The target is a gamma-glutamylcyclotransferase AIG2-like domain-containing protein from Sphaerochaetaceae.

Target sequence: MQCTNLFVYGSLLEGFFNYEKTLVGKVITCVPAKVRGNLFHQSKKGYPALVAGEDWVYGELLALSHIEENLPLLDQVENYYGEGQANEYDRILKKVFVPSQNCYIEAYVYWYGLDDLGKENNPVIYLADGNWRSFMLTRQ

Starting minibinder sequence: SRLFKRAENLAYIFFQNGLTDAEVKRKARGFLDAEGVNDQVSDETLNRMLAATKARVEREAAQ

All structures and binding outcomes described here are computed, and none has been measured.

The first variant is L19F+F31L+E35R. In the starting binder, Leu19 lies in a loop against the target's Tyr126, while Phe31 and Glu35 in helix 2 both rest on the target's Ala52. Predicted affinity falls sharply, and the starting design remains the running best. The variant has no reliable modelled placement on the target, so its contacts are unknown. Crowding at Tyr126 or a poorer fit around Ala52 could each be responsible.

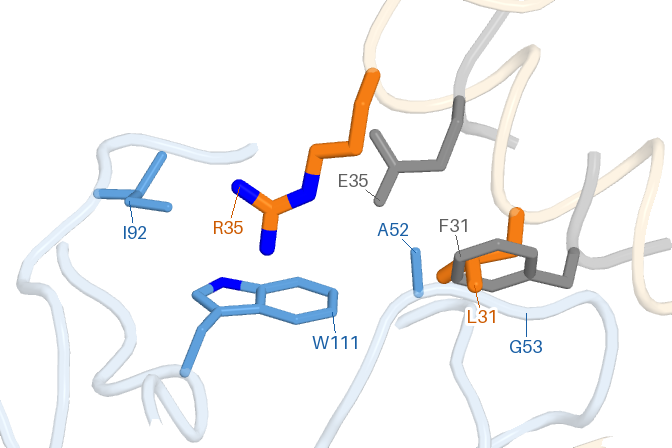
F31L and E35R near the target's Ala52 and Gly53, with old side chains in gray, new ones in orange and target residues in blue. Here and below, any dashes link polar atoms that lie close in one sampled model; the text follows the consensus of the predictions, so the two can differ.

L10V+K27V places valine in helices 1 and 2. Leu10 packs against the target's Phe40. Lys27 forms a salt bridge with the target's Asp55, hydrogen bonds to its Asn38 and Tyr126, and lies along the Tyr126 side chain. Computed binding goes down steeply, and again the complex cannot be modelled with confidence. Valine can make none of lysine's polar interactions, has less reach than leucine and is a poorer helix former than either, so both mutations are plausible causes.

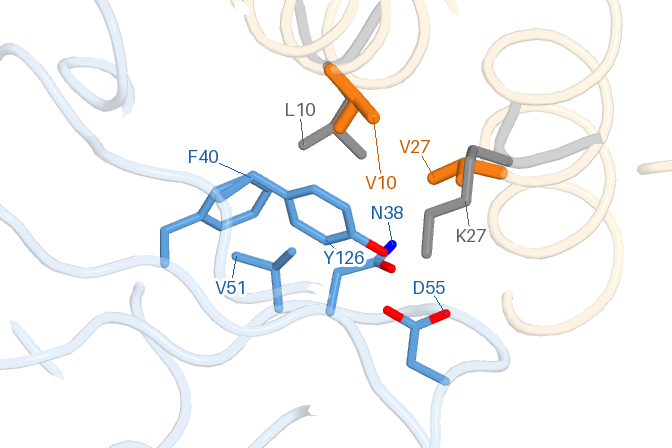
K27V and L10V, laid onto the earlier design's pose, with the target's Asn38, Phe40, Asp55 and Tyr126.

In F14W+A28V, the helix 1 residue being replaced, Phe14, touches the target's Phe40 and Tyr126. Ala28 in helix 2 has no lasting contact with the target. Predicted affinity is higher, and both mutations enter the running best. Trp14 keeps both aromatic partners and also reaches the target's Asn38, while Val28 stays out of the interface. Elsewhere, the binder's Arg6 gains a hydrogen bond to the backbone of the target's Tyr112, and Lys27 loses its bond to Asn38. The larger ring may cover this patch more fully, though an indirect effect of Val28 is also possible.

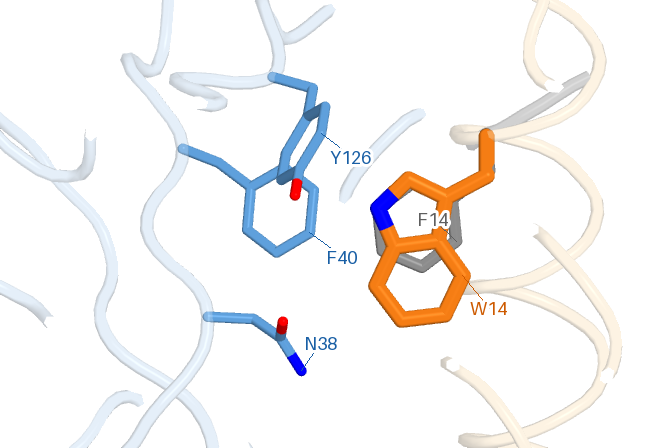
F14W beside the target's Asn38, Phe40 and Tyr126.

N17Q+D43E lengthens two side chains by one carbon each. Asn17 in helix 1 sits against the target's Tyr126, and Asp43 in helix 3 makes no steady contact. Predicted affinity rises, so this pair is carried forward too. Gln17 packs on the target's Ile125 as well as Tyr126 and hydrogen bonds to the Tyr126 backbone. Glu43 remains away from the target. Glutamine may suit the edge of this strand, and both new residues favor a helix more than the old ones, so the gain cannot be assigned to either alone.

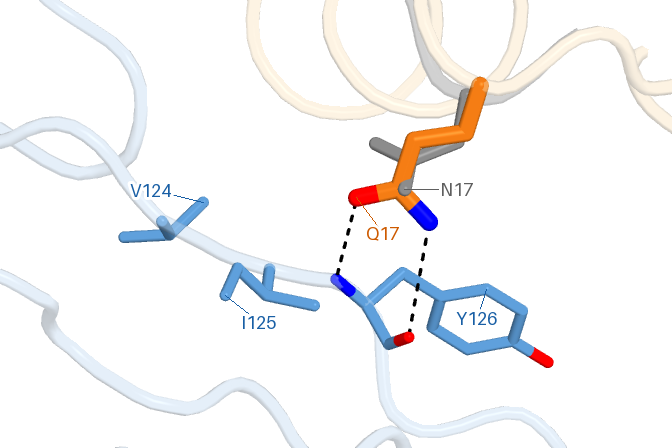
N17Q next to the target's Val124, Ile125 and Tyr126.

W14L+Q17N changes Trp14, which spans the target's Asn38, Phe40 and Tyr126, and Gln17, which lies on Ile125 and Tyr126. The variant's predicted affinity is much lower. Asn17 makes the same contacts as glutamine here, but Leu14 touches only Tyr126. Further along helix 1, Arg2 and Arg6 lose their backbone hydrogen bonds to the target's Gly113 and Leu114, and Arg6 loses its salt bridge with Asp115. Leucine probably fills the space over Phe40 too poorly to keep the helix seated.

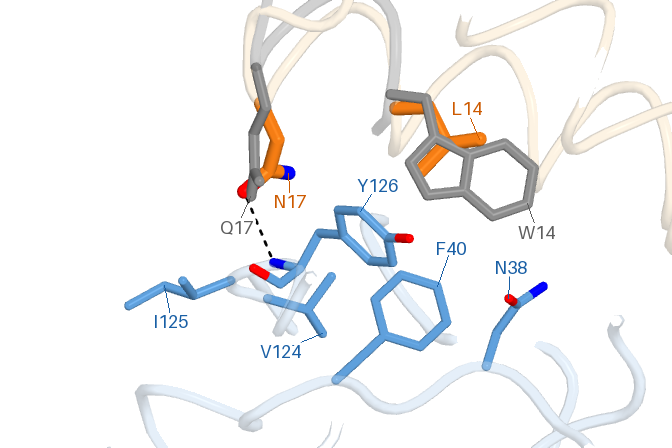
Q17N and W14L with the target's Asn38, Phe40, Ile125 and Tyr126.

Next comes R6D+W14F. Arg6 hydrogen bonds to the backbone of the target's Tyr112 and Leu114 and pairs with Asp115, while Trp14 covers Asn38, Phe40 and Tyr126. Computed binding goes down. Phe14 retains the two aromatic contacts, but Asp6 has no steady partner, and the binder's Arg2 lets go of Gly113 and Asp115. Leu10 also leaves the target's Val51. New hydrogen bonds from Gln17 to the Val124 backbone and from Lys27 to Asn38 do not make up the difference. The likely problem is a negative charge facing an acidic loop, where arginine had supplied both positive charge and hydrogen bond donors.

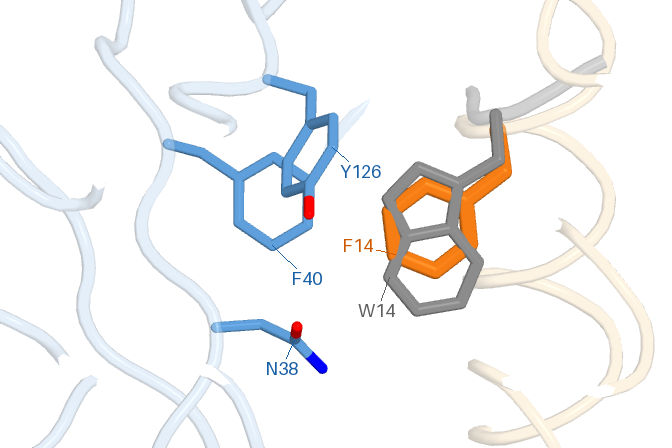
W14F against the target's Asn38, Phe40 and Tyr126.

R2H+W14I+G30L alters three interface positions. Arg2 bonds to the backbone of the target's Gly113 and makes both packing contact and a salt bridge with Asp115. Trp14 sits on Asn38, Phe40 and Tyr126, and Gly30 in helix 2 only grazes the target's Gly53 and Glu54. Predicted affinity falls a long way, and no dependable bound structure emerges. The loss of the ring at position 14 fits the earlier leucine result, although a weaker charge at position 2 or added bulk at position 30 could matter as much.

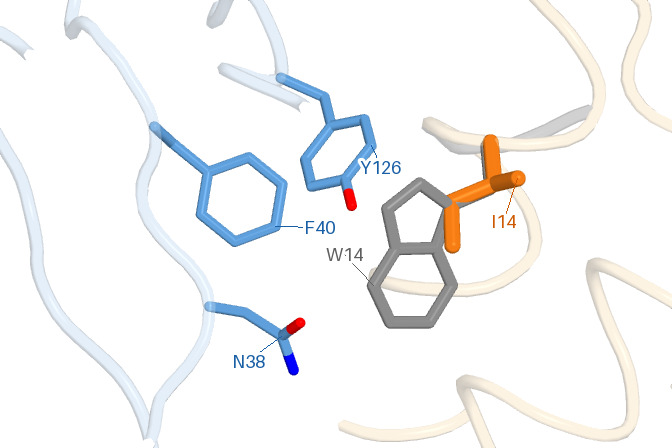
W14I, laid onto the earlier design's pose, with the target's Asn38, Phe40 and Tyr126.

N9S+N38L+S42A involves Asn9 in helix 1, which hydrogen bonds to the backbone of the target's Asp115, and the binder's own loop residues Asn38 and Ser42, neither of which has a steady target contact. Computed binding goes up, and the running best takes all three mutations. Ser9 gives up the hydrogen bond and merely brushes the target's Leu117, while Leu38 and Ala42 stay off the interface. The contacts do not explain the gain, which may arise within the binder's fold.

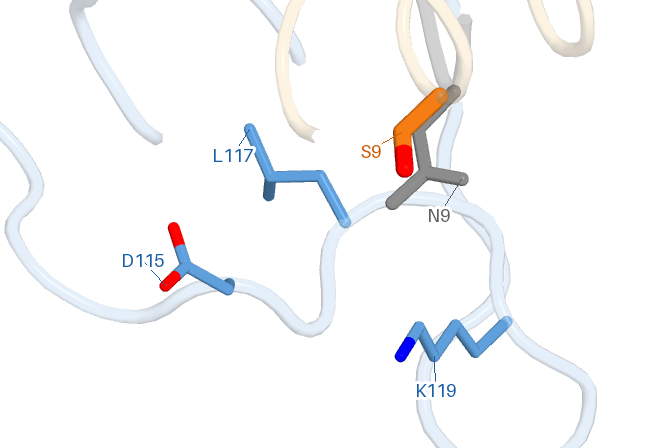
N9S near the target's Asp115, Leu117 and Lys119.

R6V+L10V+A34M replaces Arg6, with its bonds to the target's Tyr112, Leu114 and Asp115; Leu10, which packs on Phe40 and Val51; and Ala34, which sits on Ala52 and Gly53. Predicted affinity is far lower. Val6 only packs against Asp115, Val10 keeps Phe40 but misses Val51, and Met34 lies on the target's Arg36, Gly53 and Glu54 instead of Ala52. Arg2 also separates from Asp115. The loss of both salt bridges and the thinner hydrophobic packing probably outweigh anything methionine adds.

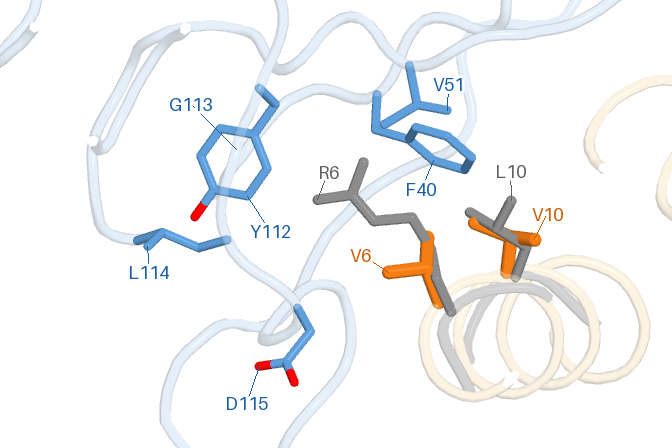
R6V and L10V with the target's Phe40, Val51 and Tyr112 through Asp115.

In S9N+Q17H, Ser9 starts out in faint contact with the target's Leu117, and Gln17 packs on Ile125 and Tyr126 while bonding to the Tyr126 backbone. Predicted affinity is about the same, and the running best is kept. Asn9 restores the hydrogen bond to the Asp115 backbone, and His17 reproduces glutamine's contacts. Unless the two effects cancel, histidine is an adequate substitute and the bond from position 9 is worth little. That would point to the two loop mutations as the source of the gain in N9S+N38L+S42A.

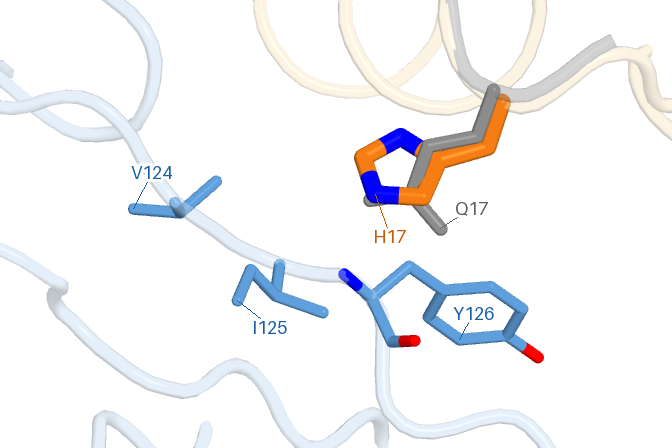
Q17H alongside the target's Val124, Ile125 and Tyr126.

D33E+E35D swaps two acidic residues in helix 2. Asp33 lies close to the like-charged Glu54 of the target, and Glu35 packs on Ala52. Computed binding goes down by a wide margin. Glu33 makes only marginal contact with Glu54, Asp35 nearly loses Ala52, and the binder's Arg6 gains some packing on Asp115. Aspartate's shorter chain and lower helix propensity may hurt at position 35, but these small contact changes do not account well for so large a drop.

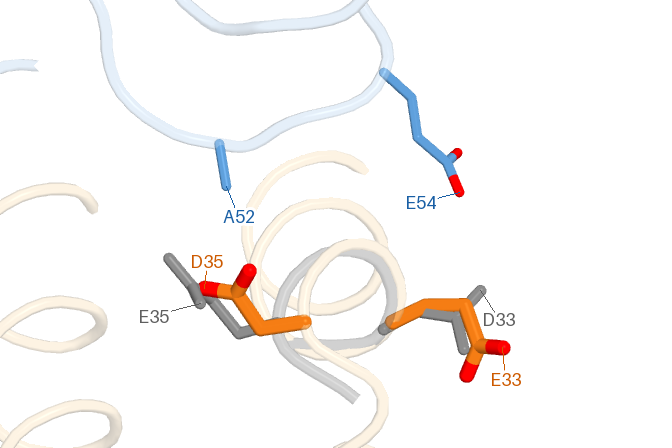
D33E and E35D near the target's Ala52 and Glu54.

R2H+R6Q+G30S replaces both arginines that bind the target's Asp115 and the backbone from Tyr112 to Leu114, along with Gly30, which skims Gly53 and Glu54. The result is a much lower predicted affinity. His2 packs on Asp115 without a salt bridge, and Gln6 is only loosely in touch with that loop and Val51. Ser30 packs on Glu54, while the binder's Ala34 comes off Ala52. Polar side chains without a full positive charge appear to be poor replacements for the arginines, though Ser30 may contribute to the loss.

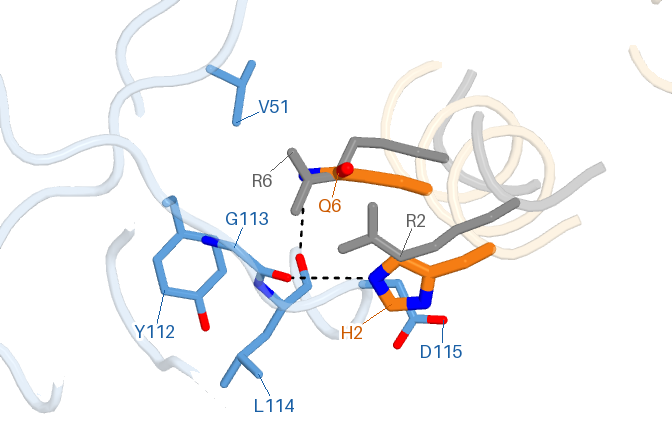
R6Q and R2H with the target's Val51 and Tyr112 through Asp115.

R6L+F31I puts aliphatic residues in place of Arg6, a partner of the target's Tyr112, Leu114 and Asp115, and Phe31, which rests on Ala52. Predicted affinity falls steeply. Ile31 still touches Ala52. Leu6 packs on the target's Val51, but Leu10 loses that same contact, and Arg2 no longer holds Asp115. The binder seems to forfeit its salt bridges for little net hydrophobic gain, and the smaller, branched Ile31 may carry a cost of its own.

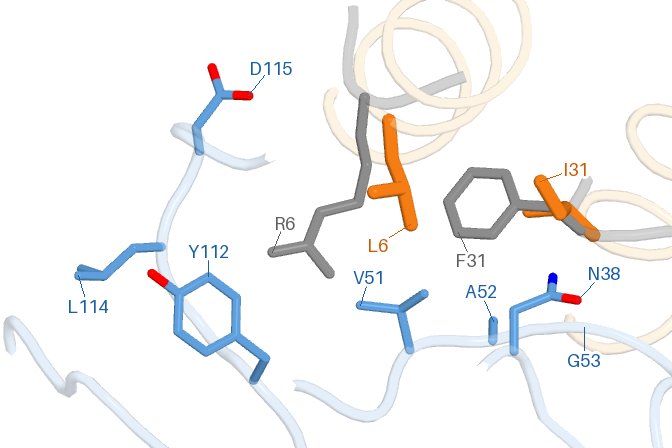
R6L and F31I with the target's Val51, Ala52, Tyr112, Leu114 and Asp115.

R2L+L10P+Q17Y runs the length of helix 1. Arg2 engages the target's Gly113 and Asp115, Leu10 covers Phe40 and Val51, and Gln17 meets Ile125 and Tyr126. Computed binding goes down heavily. Leu2 has no stable contact, Pro10 hardly reaches Phe40, and Tyr17 packs on Tyr126 without the backbone hydrogen bond. The binder's Arg6 also loses Leu114 and Asp115. Proline is likely to distort the helix, but each of the three mutations removes an interaction.

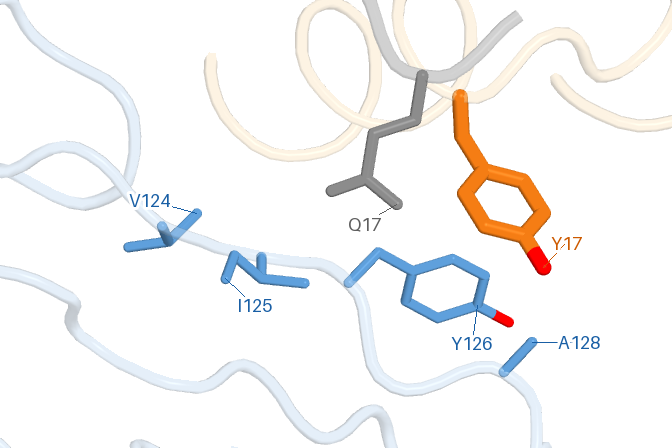
Q17Y beside the target's Val124, Ile125, Tyr126 and Ala128.

W14F+Q17H revisits Trp14, on the target's Asn38, Phe40 and Tyr126, and Gln17, on Ile125 and Tyr126. Predicted affinity holds roughly level, so the running best stands. Phe14 keeps Phe40 and Tyr126, His17 keeps all of glutamine's contacts, and the binder's Ala34 slips off Ala52. An aromatic ring at position 14 therefore seems to matter more than tryptophan's extra reach. This also suggests that Asp6 was the main liability in R6D+W14F, and it leaves the source of the gain in F14W+A28V uncertain.

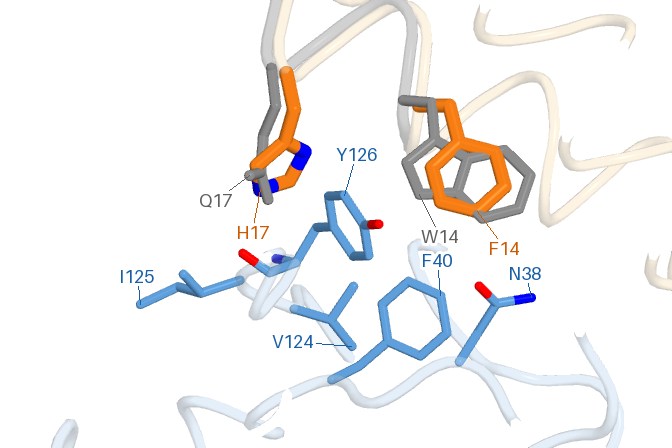
Q17H and W14F with the target's Asn38, Phe40, Ile125 and Tyr126.

R6E+F31Y+E35P changes Arg6, bound to the target's Tyr112, Leu114 and Asp115, and two residues that pack on Ala52, Phe31 and Glu35. Predicted affinity is far below that of the running best. Glu6 lies against the like-charged Asp115, and Arg2 loses its hold on Gly113 and Asp115. Tyr31 adds a contact with Val51, whereas Pro35 has no consistent partner. Charge repulsion and a proline in helix 2 are both likely penalties, and they obscure any effect of the tyrosine.

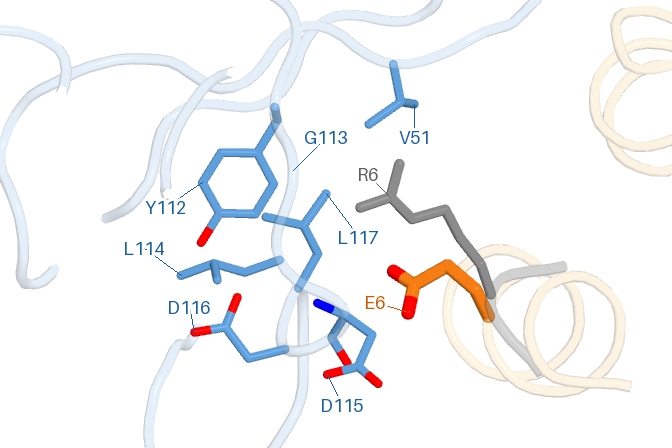
R6E facing the target's Val51 and the stretch from Tyr112 to Leu117.

In Y12Q+Q17F+G30H, Tyr12 of helix 1 lightly touches the target's Gly118, Gln17 packs on Ile125 and Tyr126 and bonds to the Tyr126 backbone, and Gly30 grazes Gly53 and Glu54. Predicted affinity falls. Gln12 stays marginal, Phe17 packs on Tyr126 and Ala128 without the hydrogen bond, and His30 presses on Glu54. The binder's Lys27 stops packing on Tyr126, Ala34 leaves Ala52, and Asp33 moves away from Glu54. The missing bond may be to blame, or the side chain at position 30 may push helix 2 out of place.

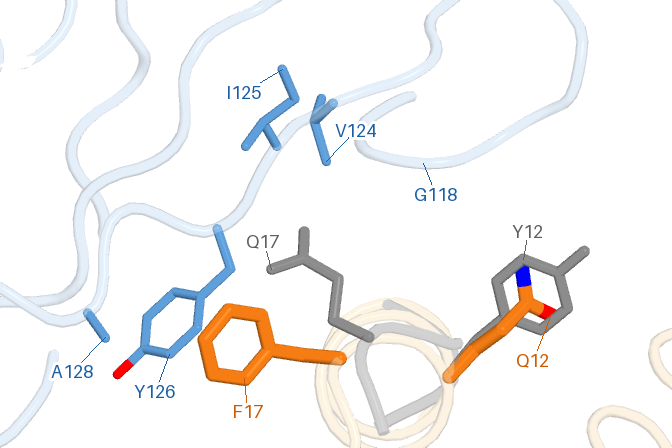
Q17F and Y12Q with the target's Gly118, Ile125, Tyr126 and Ala128.

The best design overall is the running best reached with N9S+N38L+S42A, which also carries F14W+A28V and N17Q+D43E. Its predicted affinity is far higher than that of the starting binder, and its interface is modelled with confidence.

Final sequence: SRLFKRAESLAYIWFQQGLTDAEVKRKVRGFLDAEGVLDQVAEETLNRMLAATKARVEREAAQ

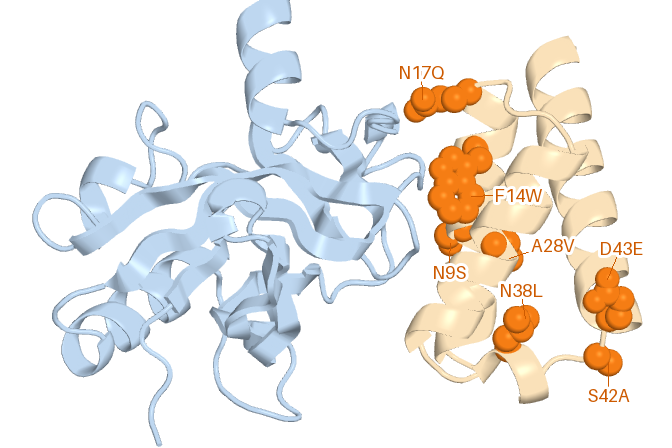
The final complex, with the target in pale blue, the binder in pale orange and the side chains that differ from the start as orange spheres.

For this target, the predictions favor a helix 1 that lays hydrophobic side chains over the target's Phe40 and Tyr126. Binder position 14 does best with an aromatic ring, either Trp or Phe, and position 10 with a leucine that reaches Phe40 and Val51. Ile13, never varied, extends this packing to the target's Leu117, Gly118 and Val124. Position 17 suits Gln or His, which can pack on Ile125 and hydrogen bond to the Tyr126 backbone. Arginines at positions 2 and 6 match the target's Asp115 and the backbone from Tyr112 to Leu114, and every variant that replaces either has lower predicted affinity.

Beyond helix 1, the favored design keeps Leu19 on the target's Tyr126, Lys27 bridging Asp55 and Tyr126, and Phe31, Ala34 and Glu35 around Ala52. The predictions argue against acidic or neutral residues in place of the arginines, aliphatic residues at 14, Val at 10, Phe or Tyr at 17, anything larger than Gly at 30, Asp at 35, and proline in either binding helix. Each of these was tried only alongside other mutations, so the patterns that recur across variants deserve the most weight. Positions away from the interface are also worth exploring, since every gain in predicted affinity includes at least one such mutation.